# Mutations at the interface of a minibinder with Imm1

The target is the immunity protein Imm1 from Streptomycetaceae, possibly a single domain of it.

Target sequence: MVDEHAALDAFKNRCTNAARRLESCIRYLIERISLDESNEDREDNTLDVWLRVGPWKPDVVISLSDLRSVRPWGPGLDSTSFVDGISLVHLPKLPLAWPAEAVDRLDRSEDLPELVWLRITGPIEIDAVAAMVTVYQAMSDDEASVLQ

The site combines strand residues (Arg27, Leu29, Arg52, Phe82, Asp84) with loop residues, including Ile26, Pro55, Trp56, Lys57, Thr80, Gly122 and Pro123. A 93-residue minibinder meets it with helices 1 and 2.

Starting binder: MSKKEKKRRGKKALRLFKLDAKEFLKDMKEYLKSHPGEDKEEIYEDVMEEAQFFLSKFAAIFKYTDDEEYFKEIKKLFKKFMKKVEKIVMEYL

Folding the sequences together gives this model.
Amino acid sequence: MVDEHAALDAFKNRCTNAARRLESCIRYLIERISLDESNEDREDNTLDVWLRVGPWKPDVVISLSDLRSVRPWGPGLDSTSFVDGISLVHLPKLPLAWPAEAVDRLDRSEDLPELVWLRITGPIEIDAVAAMVTVYQAMSDDEASVLQ
Amino acid sequence: MSKKEKKRRGKKALRLFKLDAKEFLKDMKEYLKSHPGEDKEEIYEDVMEEAQFFLSKFAAIFKYTDDEEYFKEIKKLFKKFMKKVEKIVMEYL
């Protein structure tokens, strides 16, 4: 009851914060995409998208877990796989009007949790739905050497 | 895609190039300050390779916009950027 209201607010805040951090990622290169769907527990299935910010900067990592849907993104990455557009949209769990493009991604007859929908457009297109999103930076080992 | 939309996308890409080029030069200066006295040839080659990679990314972005109107300006900006990079590197070596 009270925990569910707090959990929904925390989820909404997480989505909003993630979306805000991604607004600056237009033009970054997609350096790596890691998909792990081999886990017995769905909560452990992940999609990680690594965005290269620059040669002397940590990457931005978009980590989706508890994957519900992922669309194939095609053959492979190269040095031209930049982000032309990016969006992160909350998909509410209760009987709500999802965007039309999201409606056919999942079977909505089941009891679904609050979801997030990631779309990246450009030479490579990424389209995934998950129950958890984290956006963070990968730490650089060279940070210690800079302080000498 | 319409000519108007291609022109808008090209103009946006040009603005982002200028913004990111300034950030690249700033980050490069910080990198060079943290590595004084190291192998000068290796540092020069590494920085010039990263600068070329940076330009390759934006060449791809401009090609994706499919707008030839900015072609001459883009070529001039790329040349100017590489001159700035080389000047800065040589000052630190």

All structures and binding changes come from prediction, not laboratory measurement. Each trial mutates the reference, the leading design at that point, and is compared with it. Mutations always refer to the binder.

## The Trp56 loop and nearby strands

In trial 1, M28A+D46E is predicted to perform better against the target than the reference. Binder residue 28, in helix 1, touches target Trp56 as either methionine or alanine. In helix 2, Asp46 has no steady contact, whereas the longer glutamate grazes Trp56, and binder Val47 now rests against that ring too. Trimming residue 28 may let the tryptophan settle between the helices, although neither mutation is tested alone. Both are carried forward.

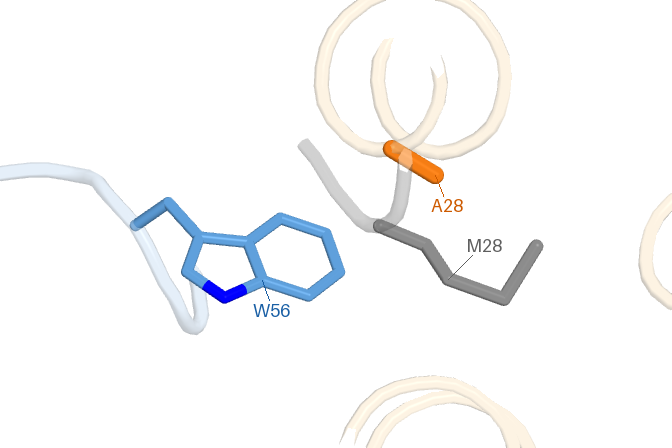
M28A beside target Trp56, with the old side chain gray, the new one orange and target residues blue. The close-ups each come from a single predicted structure, whose polar contacts are dashed; only those that persist from model to model count as bonds in the text.

Trial 2, L16Y+F53K, likely gives much worse binding. The variant cannot be placed reliably on the target. In the reference, binder Leu16 (helix 1) lies against target Arg27, and binder Phe53 (helix 2) covers target Leu29 and Arg52. Tyrosine may be too bulky, while lysine brings positive charge to a leucine and an arginine.

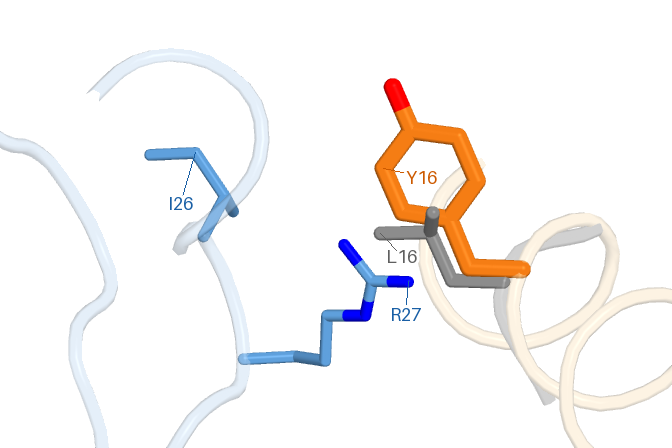
L16Y near target Ile26 and Arg27, overlaid on the reference pose.

In trial 3, the E23H+Y64H variant is predicted to bind far more weakly than the reference. Its position on the target is uncertain. Binder Glu23 (helix 1) normally forms a salt bridge with target Lys57, and binder Tyr64 (helix 2) spans target Phe82, Asp84, Gly122 and Pro123. Histidine lacks the negative charge of the first and probably covers less surface than the second.

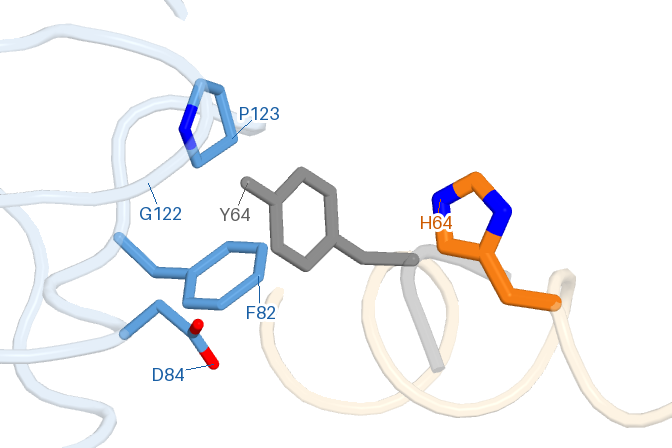
Y64H near target Phe82, Asp84, Gly122 and Pro123, overlaid on the reference pose.

In trial 4, the computed affinity of F24Y+F53R is much lower than that of the reference. No dependable binding mode emerges. Binder Phe24 (helix 1) sits against target Pro55 and Trp56, where an added hydroxyl might be buried without a partner. Arginine at binder position 53, like lysine, could repel target Arg52.

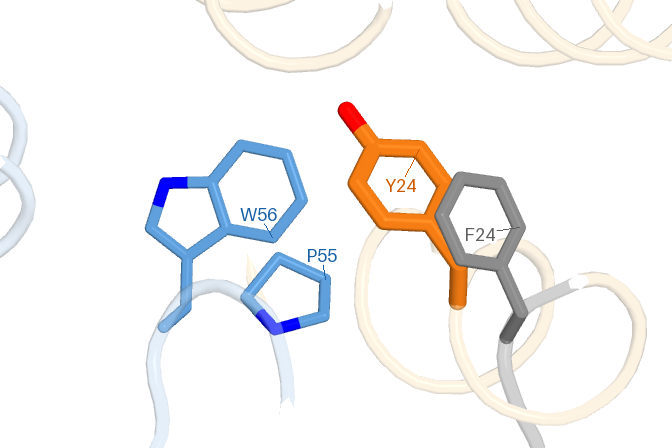
F24Y beside target Pro55 and Trp56.

## Arg27, Asp84 and the aromatic contacts

With D20M+Y31W in place (trial 5), the target is predicted to be engaged far less well than by the reference. The docking is unresolved. In helix 1, methionine cannot reproduce the salt bridge from binder Asp20 to target Arg27. Further along, binder Tyr31 leans on target Trp56, and a larger ring may crowd it.

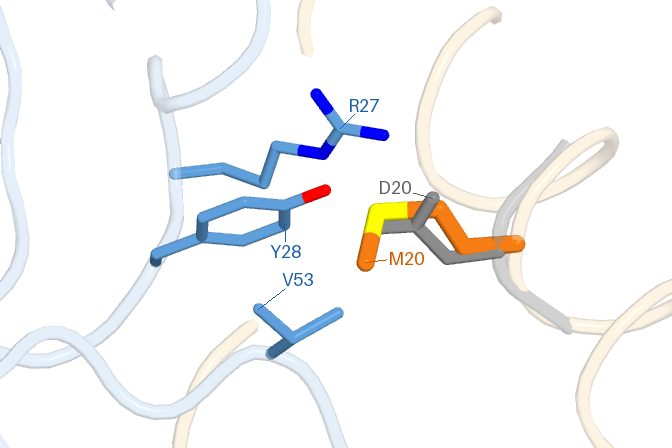
D20M near target Arg27, Tyr28 and Val53, overlaid on the reference pose.

In trial 6, the modelled binding of F53E+Y64R falls far short of the reference. Two aromatic contacts become charged, and the complex is poorly defined. Binder Glu53 could in principle pair with target Arg52, and binder Arg64 with target Asp84. The result suggests that complementary charge does not replace ring contact with target Leu29, Phe82 and Pro123.

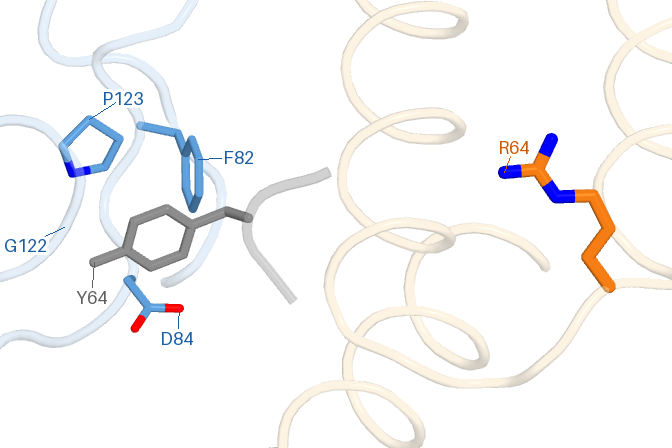
Y64R near target Phe82, Asp84, Gly122 and Pro123, overlaid on the reference pose.

In trial 7, R9N+V47M is expected to perform much worse than the reference. Binder Arg9 (helix 1) forms a salt bridge with target Asp84, whereas the short, neutral asparagine makes no lasting contact. Binder Met47 still touches target Trp56, but binder Glu50 no longer does. Both the missing charge pair and rearrangement around the tryptophan may contribute.

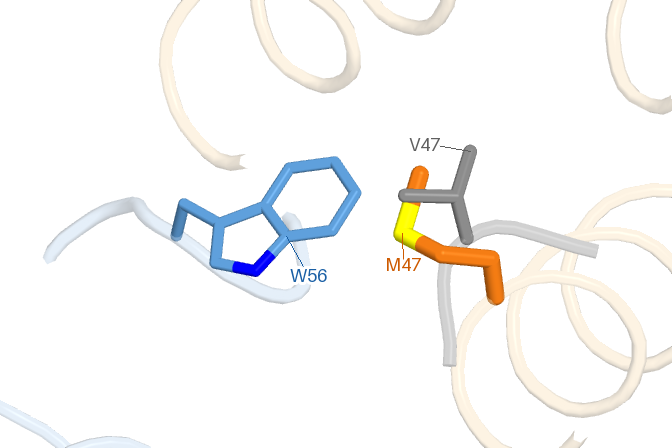
V47M beside target Trp56.

For D20A+Y31N in trial 8, much worse binding is likely. The prediction finds no trustworthy placement. Alanine removes the binder carboxylate that pairs with target Arg27, and asparagine removes a ring beside target Trp56. Small and large replacements at binder position 20 now share an outcome, consistent with a need for charge, though both accompany mutations of binder Tyr31.

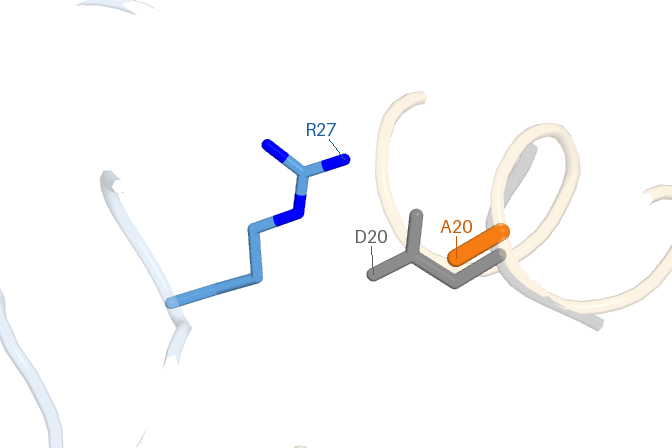
D20A near target Arg27, overlaid on the reference pose.

## Around Arg52, Pro55 and Phe82

In trial 9, E50D+I61V is predicted to bind far more weakly than the reference. Each mutation shortens a helix 2 side chain by just one carbon, yet the binding mode becomes uncertain. Binder Glu50 forms a salt bridge with target Arg52 while lying along Pro55 and Trp56, and binder Ile61 meets target Arg27 and Phe82. Reach apparently matters at one or both positions.

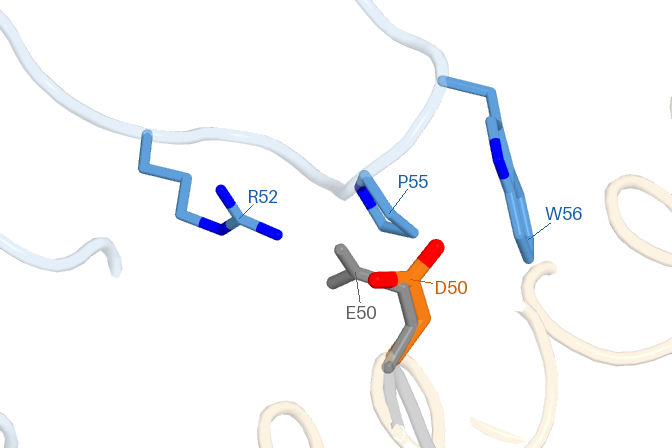
E50D near target Arg52, Pro55 and Trp56, overlaid on the reference pose.

In trial 10, the predicted affinity of E50Y+Y64F is far below that of the reference. No convincing complex forms in the model. Tyrosine at binder position 50 gives up the charge that pairs with target Arg52 and adds bulk. Binder Phe64 keeps the ring and loses only the hydroxyl, whose importance this pairing cannot reveal.

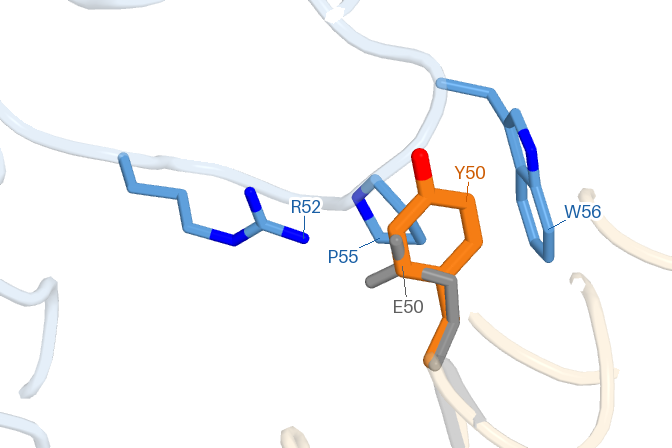
E50Y near target Arg52, Pro55 and Trp56, overlaid on the reference pose.

With Y31K+I61H (trial 11), modelled engagement of the target is much poorer than with the reference. The binder's orientation is left in doubt. A flexible, charged lysine replaces the ring beside target Trp56, and a polar histidine replaces the isoleucine against target Arg27 and Phe82. Either could weaken nonpolar contact.

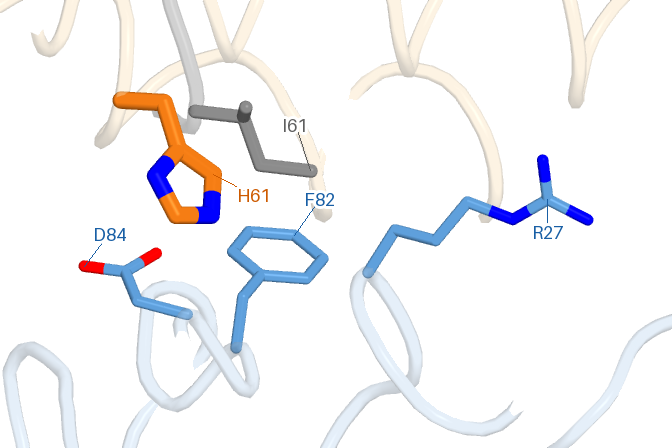
I61H beside target Arg27, Phe82 and Asp84.

In trial 12, F24I+D27L greatly underperforms the reference in predicted binding. It has no reliable docked arrangement. Isoleucine at binder position 24 lacks the flat face that meets target Pro55 and Trp56. Binder Asp27 (helix 1) touches target Trp56 and pairs with target Lys57, a salt bridge that leucine cannot make. Hydrophobicity alone seems insufficient at this loop.

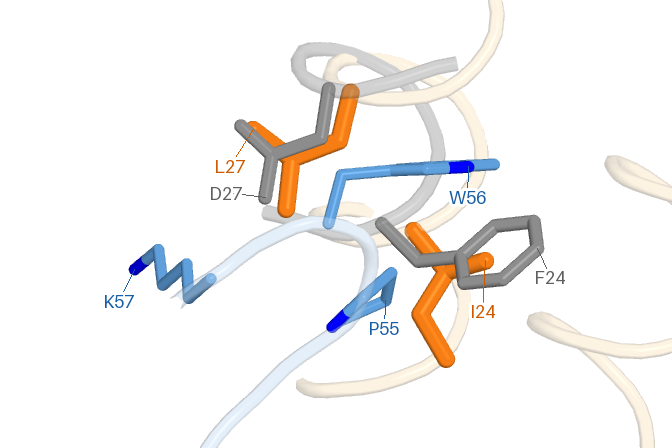
F24I and D27L beside target Pro55, Trp56 and Lys57.

## Across the site from Asp84 to Trp56

In trial 13, K12R+L19E is predicted to perform better than the reference. In helix 1, binder Lys12 only brushes target Ile26. Arginine lies against Ile26, forms a salt bridge with target Asp84 and hydrogen bonds to its backbone, as suits a long side chain with several donors. Binder Leu19 skims target Arg27, while Glu19 has no persistent contact. The contacts point to Arg12 as the likelier contributor, but it is not isolated. Both mutations join the reference.

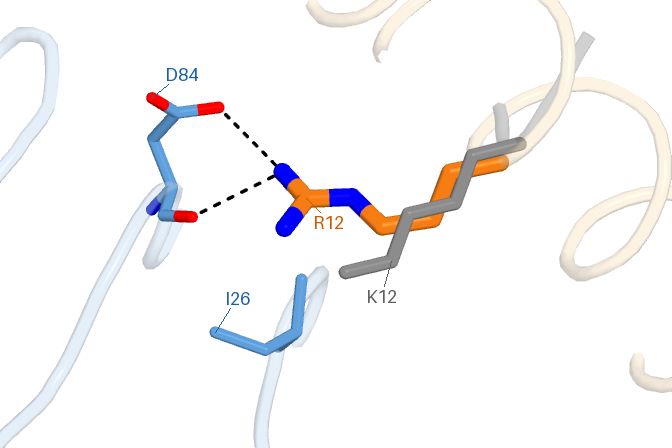
K12R beside target Ile26 and Asp84.

Trial 14, Y31F+F78K, likely binds much worse. Binder Phe31 still meets target Trp56, and binder residue 78 (helix 3) has no steady target contact before or after. Elsewhere, binder Arg9 and Arg12 lose their salt bridges to target Asp84, Arg12 loses its backbone hydrogen bond, and binder Lys57 approaches the like-charged target Arg27. New contacts from binder Glu46 to target Trp56 (a hydrogen bond) and binder Phe53 to target Phe82 evidently do not compensate. Local contacts leave this shift unexplained, although Lys78 might disturb the binder's fold.

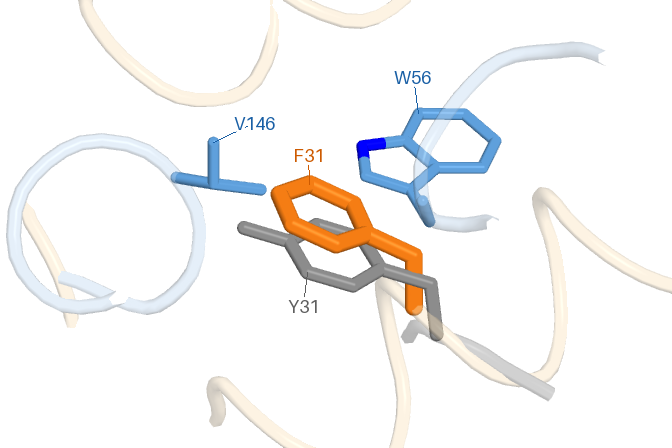
Y31F beside target Trp56 and Val146.

In trial 15, F53W+I61M is predicted to bind more weakly than the reference. Binder Trp53 keeps contact with target Leu29 but exchanges Arg52 for Ser79. Binder Met61 meets target Arg27 and Phe82, as isoleucine does. The loss is milder than in other trials at either position, suggesting that large nonpolar replacements are less disruptive here.

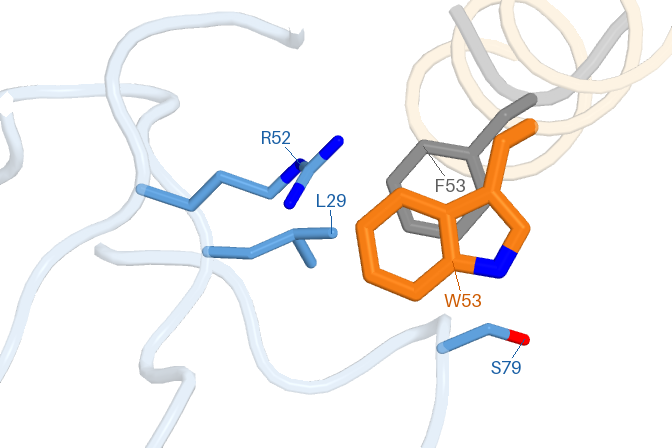
F53W beside target Leu29, Arg52 and Ser79.

In trial 16, the expected affinity of D20Y+K57W is far lower than that of the reference. The interface cannot be modelled with confidence. Tyrosine removes the salt bridge from binder Asp20 to target Arg27. Binder Lys57 (helix 2) hydrogen bonds to the backbone of that arginine and runs along target Leu29, a geometry that rigid tryptophan is unlikely to match.

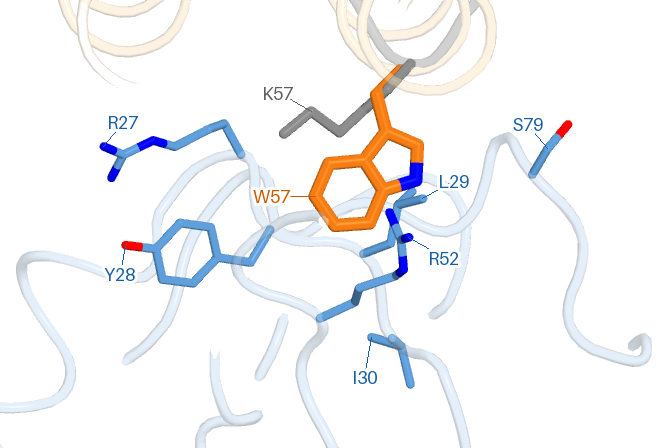
K57W near target Arg27, Leu29, Arg52 and Ser79, overlaid on the reference pose.

With V47E+Y64N (trial 17), the target is predicted to be engaged much less well than by the reference. No clear placement is found. Glutamate puts charge where binder Val47 touches target Trp56, and asparagine is probably too small to span the target surface from Phe82 to Pro123.

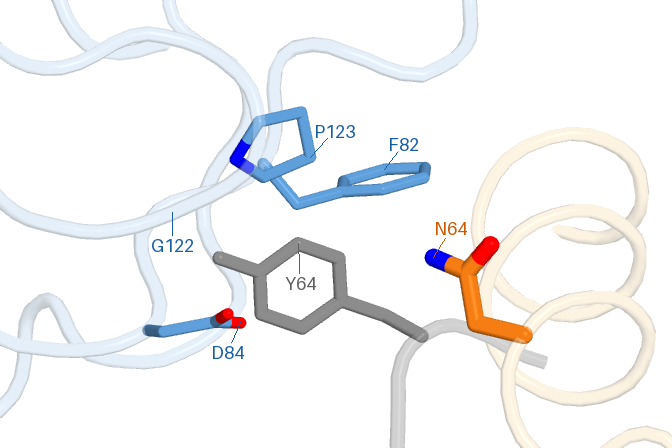
Y64N beside target Phe82, Asp84, Gly122 and Pro123.

## What the target wants from a binder

The best design carries K12R+L19E+M28A+D46E. Its interface is modelled with confidence, and it is predicted to bind far better than the starting design.

Final binder: MSKKEKKRRGKRALRLFKEDAKEFLKDAKEYLKSHPGEDKEEIYEEVMEEAQFFLSKFAAIFKYTDDEEYFKEIKKLFKKFMKKVEKIVMEYL

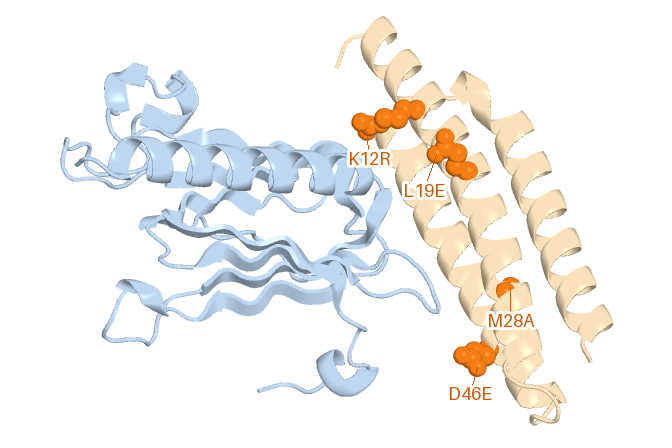
The final complex, with the target pale blue, the binder pale orange and side chains that differ from the start as orange spheres.

Because every trial pairs mutations, preferences at single positions are inferences. The predictions favor matched charges: binder Arg9 and Arg12 for target Asp84, binder Asp20 for target Arg27, binder Glu23 and Asp27 for target Lys57, and a full-length binder Glu50 for target Arg52. Binder Lys57 adds a hydrogen bond to the target backbone.

They also favor enclosing target Trp56 with binder rings at 24 and 31 and small nonpolar side chains at 28 and 47. Elsewhere, binder Leu16 suits target Arg27, binder Phe53 suits target Leu29, and binder Ile61 and Tyr64 suit target Phe82 and its surroundings.

The predictions argue against removing salt bridges, putting charged or small polar residues in place of these nonpolar contacts, and assuming that a conservative substitution is harmless.